The target is tRNA threonylcarbamoyladenosine biosynthesis protein TsaE, from Actinomycetota.

Target sequence: MNIKISTSNSAETKALGAKLGKLLKAGDCVLLDGELGAGKTTFTQGIASALKIKGDVTSPTFVIAREHKSLSSGPDLVHVDAYRLNTLAEISHLDLVTNIEKAILVVEWGKGLVNDLVAEPIHIKIDHDLNNEFKRDFDISASDSIIKALS

Starting minibinder sequence: SSRAEERARARRLFREMRRRLRRAKSDEEMKAILIRYAAEIEGAEPDLRKEYLQKFLIAYLAQLMRYRARQQ

Predicted structure:
Amino acid sequence: MNIKISTSNSAETKALGAKLGKLLKAGDCVLLDGELGAGKTTFTQGIASALKIKGDVTSPTFVIAREHKSLSSGPDLVHVDAYRLNTLAEISHLDLVTNIEKAILVVEWGKGLVNDLVAEPIHIKIDHDLNNEFKRDFDISASDSIIKALS
Amino acid sequence: SSRAEERARARRLFREMRRRLRRAKSDEEMKAILIRYAAEIEGAEPDLRKEYLQKFLIAYLAQLMRYRARQQ
Repeated sequence: MNIKISTSNSAETKALGAKLGKLLKAGDCVLLDGELGAGKTTFTQGIASALKIKGDVTSPTFVIAREHKSLSSGPDLVHVDAYRLNTLAEISHLDLVTNIEKAILVVEWGKGLVNDLVAEPIHIKIDHDLNNEFKRDFDISASDSIIKALS
Repeated sequence: SSRAEERARARRLFREMRRRLRRAKSDEEMKAILIRYAAEIEGAEPDLRKEYLQKFLIAYLAQLMRYRARQQ
């Protein structure tokens, strides 16, 4: 199922992320498809707040993936920036936490990579509005229960 | 063209990788599959290489999570 949601600023984008984050369970994968600056990291920060993640969540600048610990008994967050991936060496040095099934996986990538390739993760396409620089359009593909809860 | 042939090869590699990932029996095997297919695209044109490295990584992560869930 799909739902389309618009936000008017970063605070609303973060709030939408938090709303989804409250619905996530260990082992869930969220794939964020959008161009650089589309709001992927802001949305991820919303998810992180709902998971009660320790510290600030920022785009990984020197690594492709970072694990963030929850301050609660709920799942940790594994944050991946696939958009930054350029080389085999980066993949060879990928040091993901072995308990990924007990975390929420959030993957940021570039626009247009996901459409026909991912069958089961929660998939979110984020677009800018060309006429309103603060507006973001979200096309969310998820289970019926998640979509109903976001409606 | 050479560009079209290279893209067709990349698509075949991705389909093959996804099939192998579904059959994999361990985290180690899945990581090895990822590394193998990343190496297969290393010589591709830079934009195509980047595109398919991203696709390979995402397919790996999605399948790893599903595989680990089945082990519960």

All structures and binding effects here are model predictions, so experiments might show something different.

Problem: Binder residue A10, in helix 1, has no stable contact with the target. Is A10F a gain-of-affinity substitution?

Solution: No, predicted affinity is essentially unchanged. The larger ring finds no partner either. The starting design remains the incumbent, meaning the best so far, on which the next variant is built.

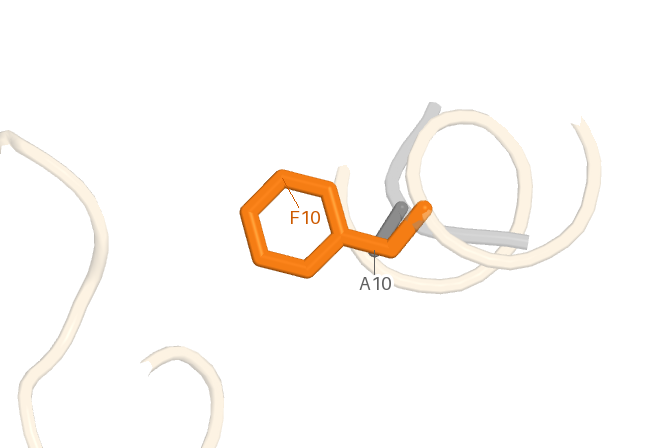
A10F, with the old side chain gray and the new one orange; target residues, otherwise blue, are too distant to appear. These views use one predicted model apiece and draw its polar contacts as dashes; the description keeps to bonds found in a majority of the models.

Problem: I35, in binder helix 2, grazes the target's L88, I91 and S92. Does I35E strengthen binding to the target?

Solution: No, modelled binding stays about the same. Glutamate brushes the same residues, probably too lightly for its charge to matter. The incumbent keeps I35.

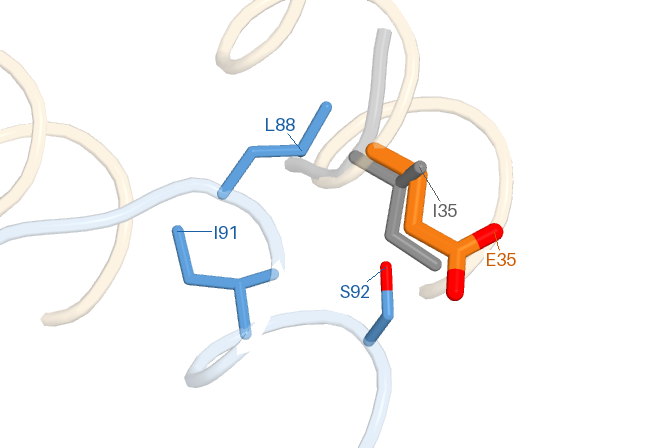
I35E beside target residues L88, I91 and S92.

Problem: K50, in binder helix 3, hydrogen-bonds to the target's N86 and Y83 backbone. So if I introduce K50Y, does binding go down?

Solution: No, it is predicted to hold steady. Tyrosine keeps the backbone bond and rests against target Y83, L85 and K111, while binder L61 gains contact with target I100. Losing the N86 bond may offset this packing. K50 stays.

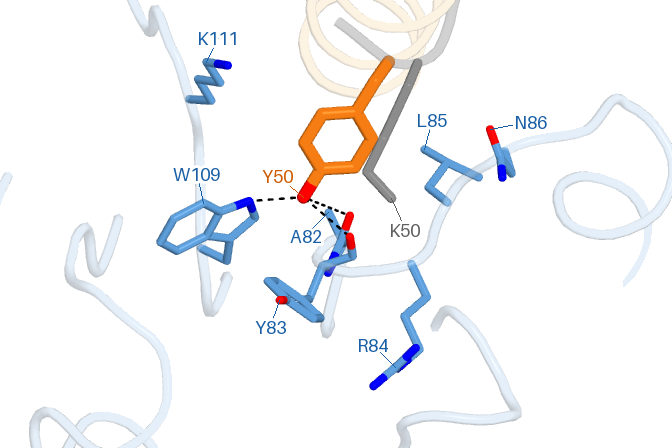
K50Y among target residues including Y83, L85, N86 and K111.

Problem: A62, in binder helix 3, makes no lasting target contact. Does the A62W variant weaken or strengthen the association?

Solution: It strengthens the predicted association. Tryptophan reaches target C29, plausibly covering nonpolar surface beyond alanine's reach. Elsewhere, binder A38 meets target I91, and binder L61 leaves target L105. This variant becomes the incumbent.

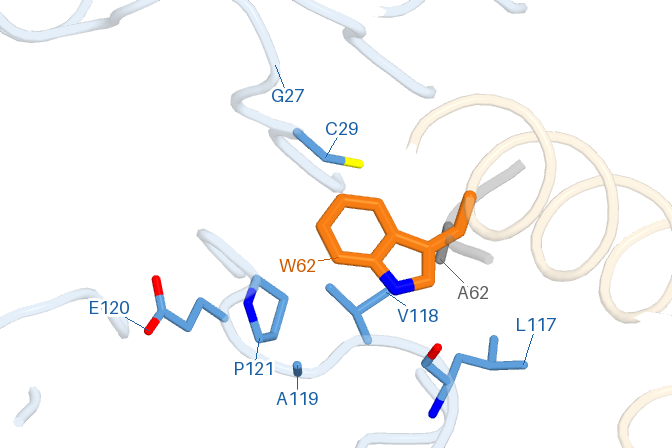
A62W near target residues including C29, L117, V118 and A119.

Problem: Binder I35 skims target L88 and I91, and binder W62 lies against target C29. Would I35E together with W62L strengthen the binder's grip?

Solution: No, computed binding stays roughly where it was. E35 remains peripheral, while L62 contacts target C29 and L117, and neighboring contacts are both gained and lost. Leucine may be an adequate hydrophobic substitute, though it is not tested alone. Neither mutation is kept.

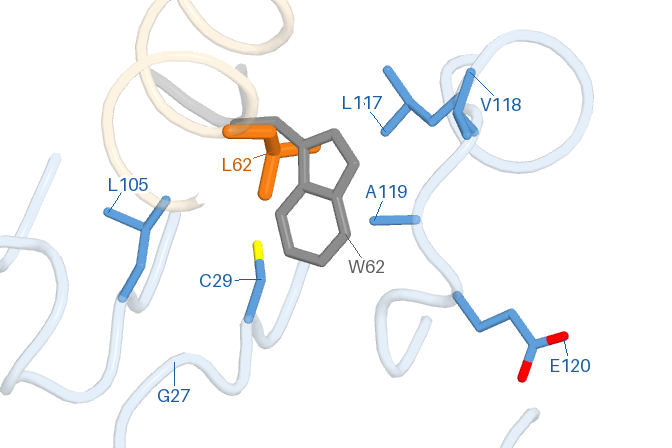
W62L near target residues including C29 and L117.

Problem: D27, in binder helix 2, lightly touches target L96, while R66, in helix 3, has no regular target partner. Should I expect D27M with R66F to leave binding intact, or change it?

Solution: Expect a change for the worse. Neither new side chain engages the target, and contacts disappear between binder A38 and target I91, and binder R68 and target I100. Replacing charges with hydrophobic groups that find no partner may be unfavorable, but the blame cannot be apportioned. Both mutations are discarded.

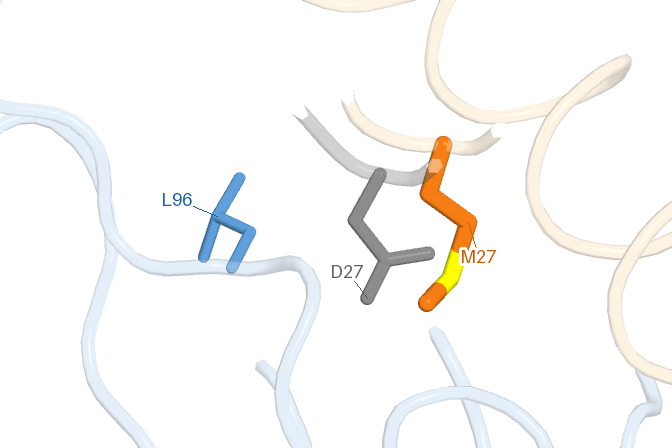
D27M beside target residue L96.

Problem: Binder R66 still lacks a steady target contact. Is R66Q a gain-of-affinity substitution?

Solution: No, computed affinity is about the same. Glutamine just reaches target G27, and binder R18 picks up target D116. The charge at position 66 seems dispensable, but the incumbent stands.

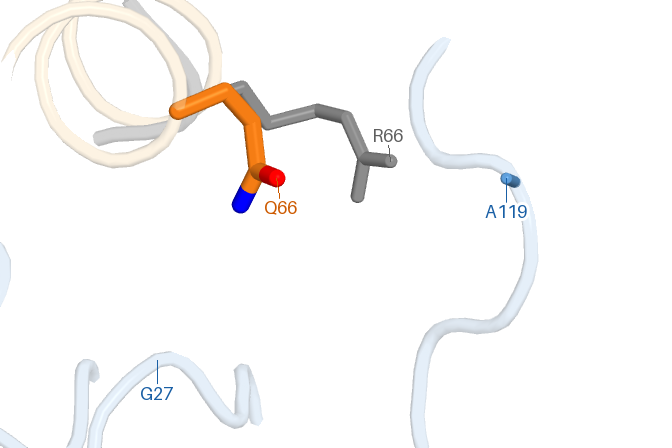
R66Q with target residues G27 and A119.

Problem: R18, in binder helix 1, brushes target D116 and L117, and binder A69, in helix 3, brushes target E101. Does combining R18M and A69R strengthen binding?

Solution: Yes, it strengthens predicted binding. M18 settles against target L117, as does binder W62. R69 lies along target A26, G27 and E101 and hydrogen-bonds to the backbones of A26 and E101. Methionine suits a nonpolar neighbor, and arginine can reach backbone oxygens, so either could contribute. Both enter the incumbent.

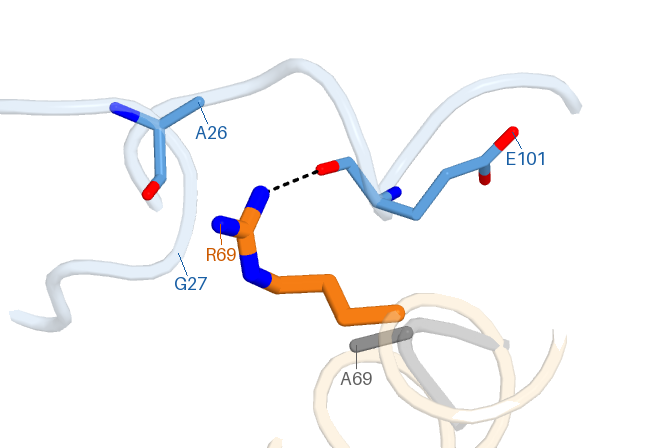
A69R with target residues A26, G27 and E101.

Problem: R11, in binder helix 1, has no persistent target contact. So if I introduce R11E, does binding go down?

Solution: No, modelled binding holds steady. Glutamate is also unengaged, which probably makes the charge reversal tolerable, although contacts around target L117 reshuffle. R11 is retained.

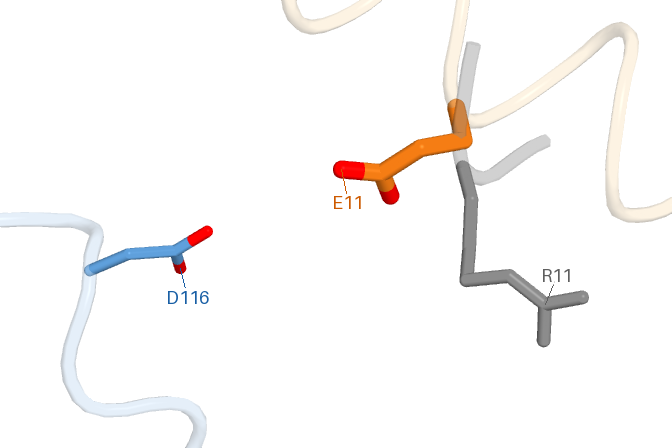
R11E with target residue D116.

Problem: Binder I35 now only grazes target L88. Does the I35F variant weaken or strengthen the association?

Solution: It is predicted to do neither. Phenylalanine presses against target L88 and I91, but binder L61 loses target V80, and binder R68 loses its bond to the target's V97 backbone. These changes may cancel out. The incumbent is unchanged.

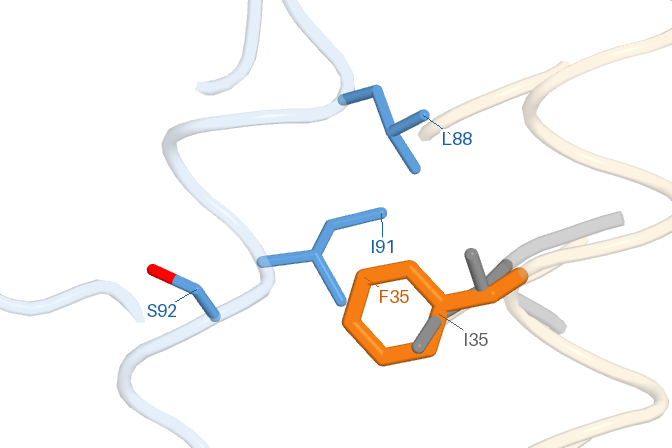
I35F beside target residues L88, I91 and S92.

Problem: M65, in binder helix 3, nestles among target G27, I100 and L105. Would M65Y strengthen how the binder grips the target?

Solution: No, it greatly weakens the predicted grip. Tyrosine keeps G27 and I100 but loses L105. Binder W62 and L64 lose target L117 and I100, respectively, and binder R69 loses its bond to the target's E101 backbone. A rigid ring with a polar tip probably fits badly where flexible methionine sits. M65 stays.

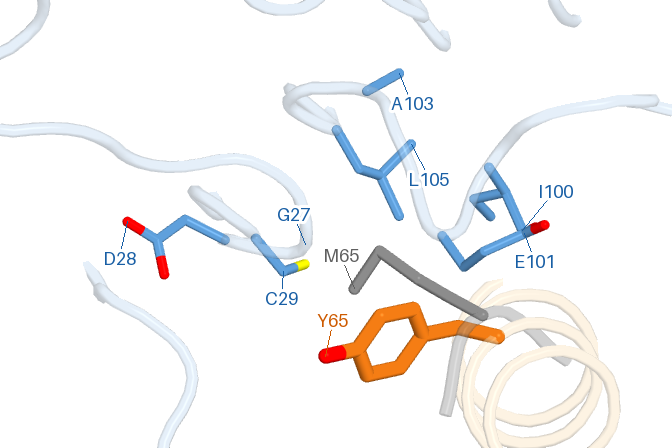
M65Y among target residues including G27, I100, E101 and L105.

Problem: F14, in binder helix 1, touches target L117 in the starting design but has no steady contact in the incumbent. Should I expect F14L to leave binding intact, or change it?

Solution: Expect a change for the better. Leucine meets target L117, as do binder K55 and I58, while binder W62 shifts from L117 to target V118. The smaller side chain may let its neighbors settle around this hydrophobic patch. F14L joins the incumbent.

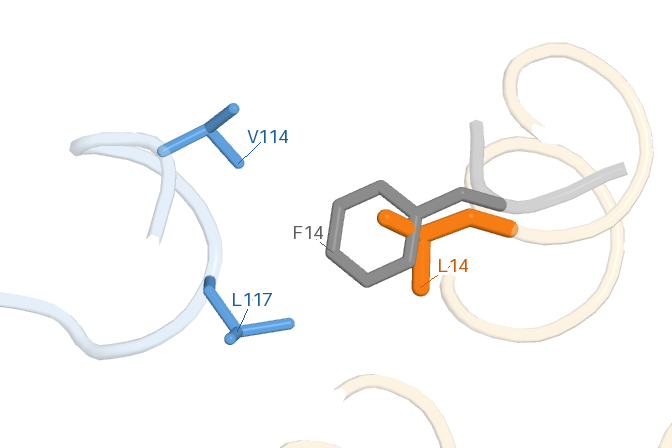
F14L with target residues V114 and L117.

Problem: With L14 in place, binder R11 still has no stable target partner. Is R11E a gain-of-affinity substitution here?

Solution: No, predicted affinity is again about the same. Binder L61 regains target L105, but E11 stays unengaged, suggesting that this position lies outside the working interface. The mutation is dropped.

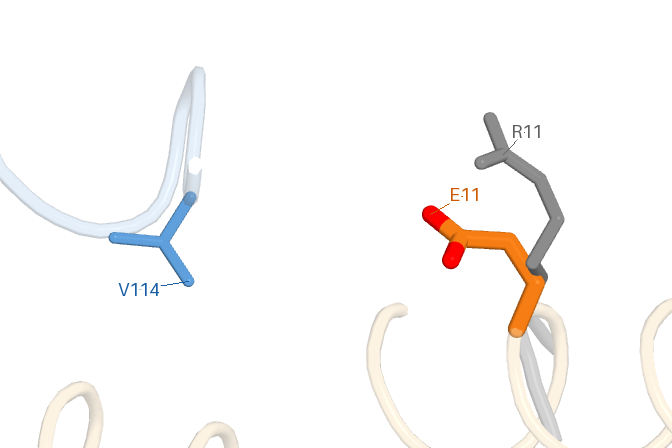
R11E with target residue V114.

Problem: Binder R69 contacts target G27 and bonds to the target's A26 and E101 backbones. Does the reversion R69A strengthen binding?

Solution: No, computed binding gets weaker. Alanine loses those bonds and scarcely reaches E101, whose salt bridge with binder R68 also disappears. This isolates a contribution from R69, probably through its backbone bonds, while the separate value of M18 remains unknown. The incumbent keeps R69.

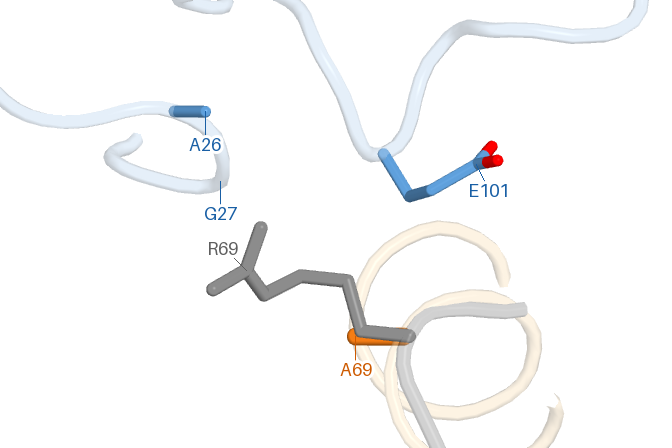
R69A with target residues A26, G27 and E101.

Problem: Binder I35 lightly touches target L88 and I91. So if I introduce I35F into this incumbent, does binding go down?

Solution: No, it holds steady in the prediction. The ring packs against target L88, I91 and S92, this time without losses elsewhere, so the contacts do not explain the lack of benefit. I35 stays.

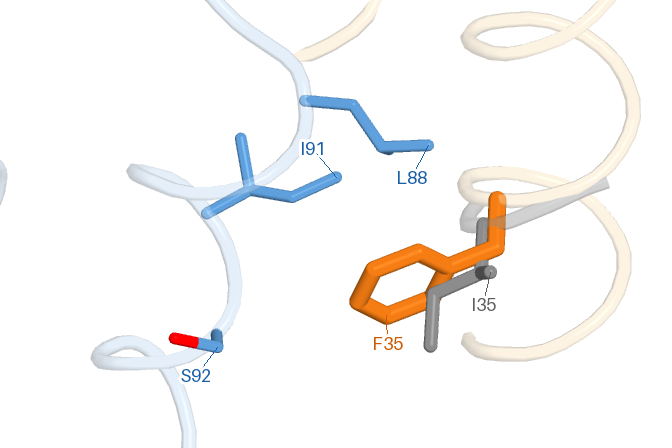
I35F with target residues L88, I91 and S92.

Problem: L61, in binder helix 3, rests on target V80 and I100. Does the L61F variant weaken or strengthen the association?

Solution: It strengthens the modelled association. Phenylalanine keeps V80 and trades I100 for target A65, L94 and L105, while binder L57 gains target V80 and A82. The broad ring likely fills this nonpolar hollow more completely. This variant becomes the incumbent.

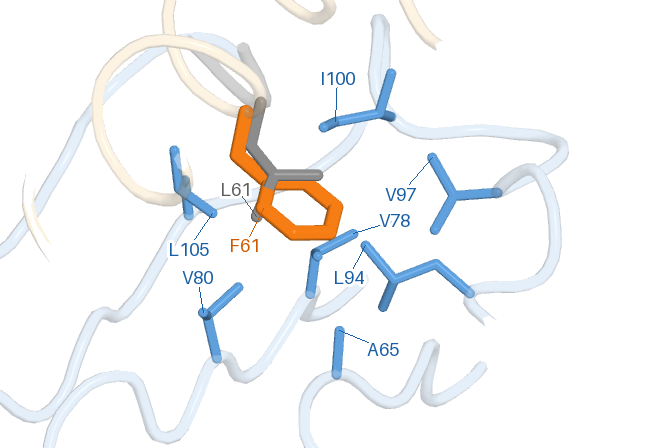
L61F among target residues including A65, V80, L94 and L105.

The best design overall carries F14L, R18M, L61F, A62W and A69R. It is predicted to bind far better than the start, and its interface is modelled with confidence.

Final sequence: SSRAEERARARRLLREMMRRLRRAKSDEEMKAILIRYAAEIEGAEPDLRKEYLQKFLIAYFWQLMRYRRRQQ

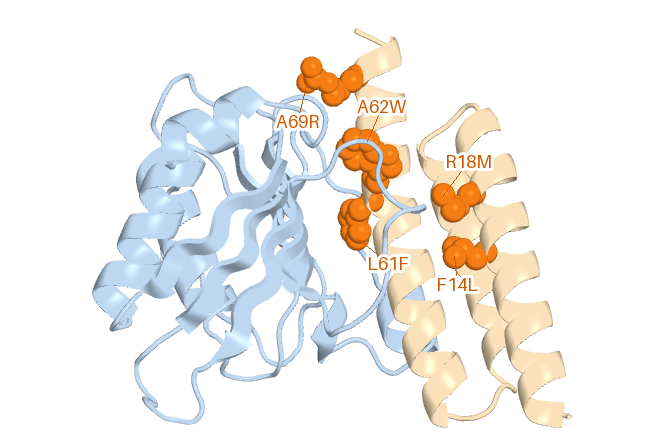
The final complex, with the target pale blue, the binder pale orange and the mutated side chains as orange spheres.

The predictions favor a binder whose helix 3 lays a hydrophobic face against the target's strands and adjoining loops. Alongside L57, I58 and L64, that means phenylalanine at 61, a large nonpolar residue at 62 facing target C29, and methionine at 65. From helix 1, leucine at 14 is preferred to phenylalanine and joins M18 against target L117.

Around this core, the favored design uses long polar side chains to bond with the target's backbone: K31, Q54, K55, R68 and R69, with only the last tested directly. The predictions argue against tyrosine at binder position 65, alanine at 69, and the hydrophobic pair M27 and F66. The mutations tried at binder positions 10, 11, 35 and 50 bring no predicted gain, even when they add contacts.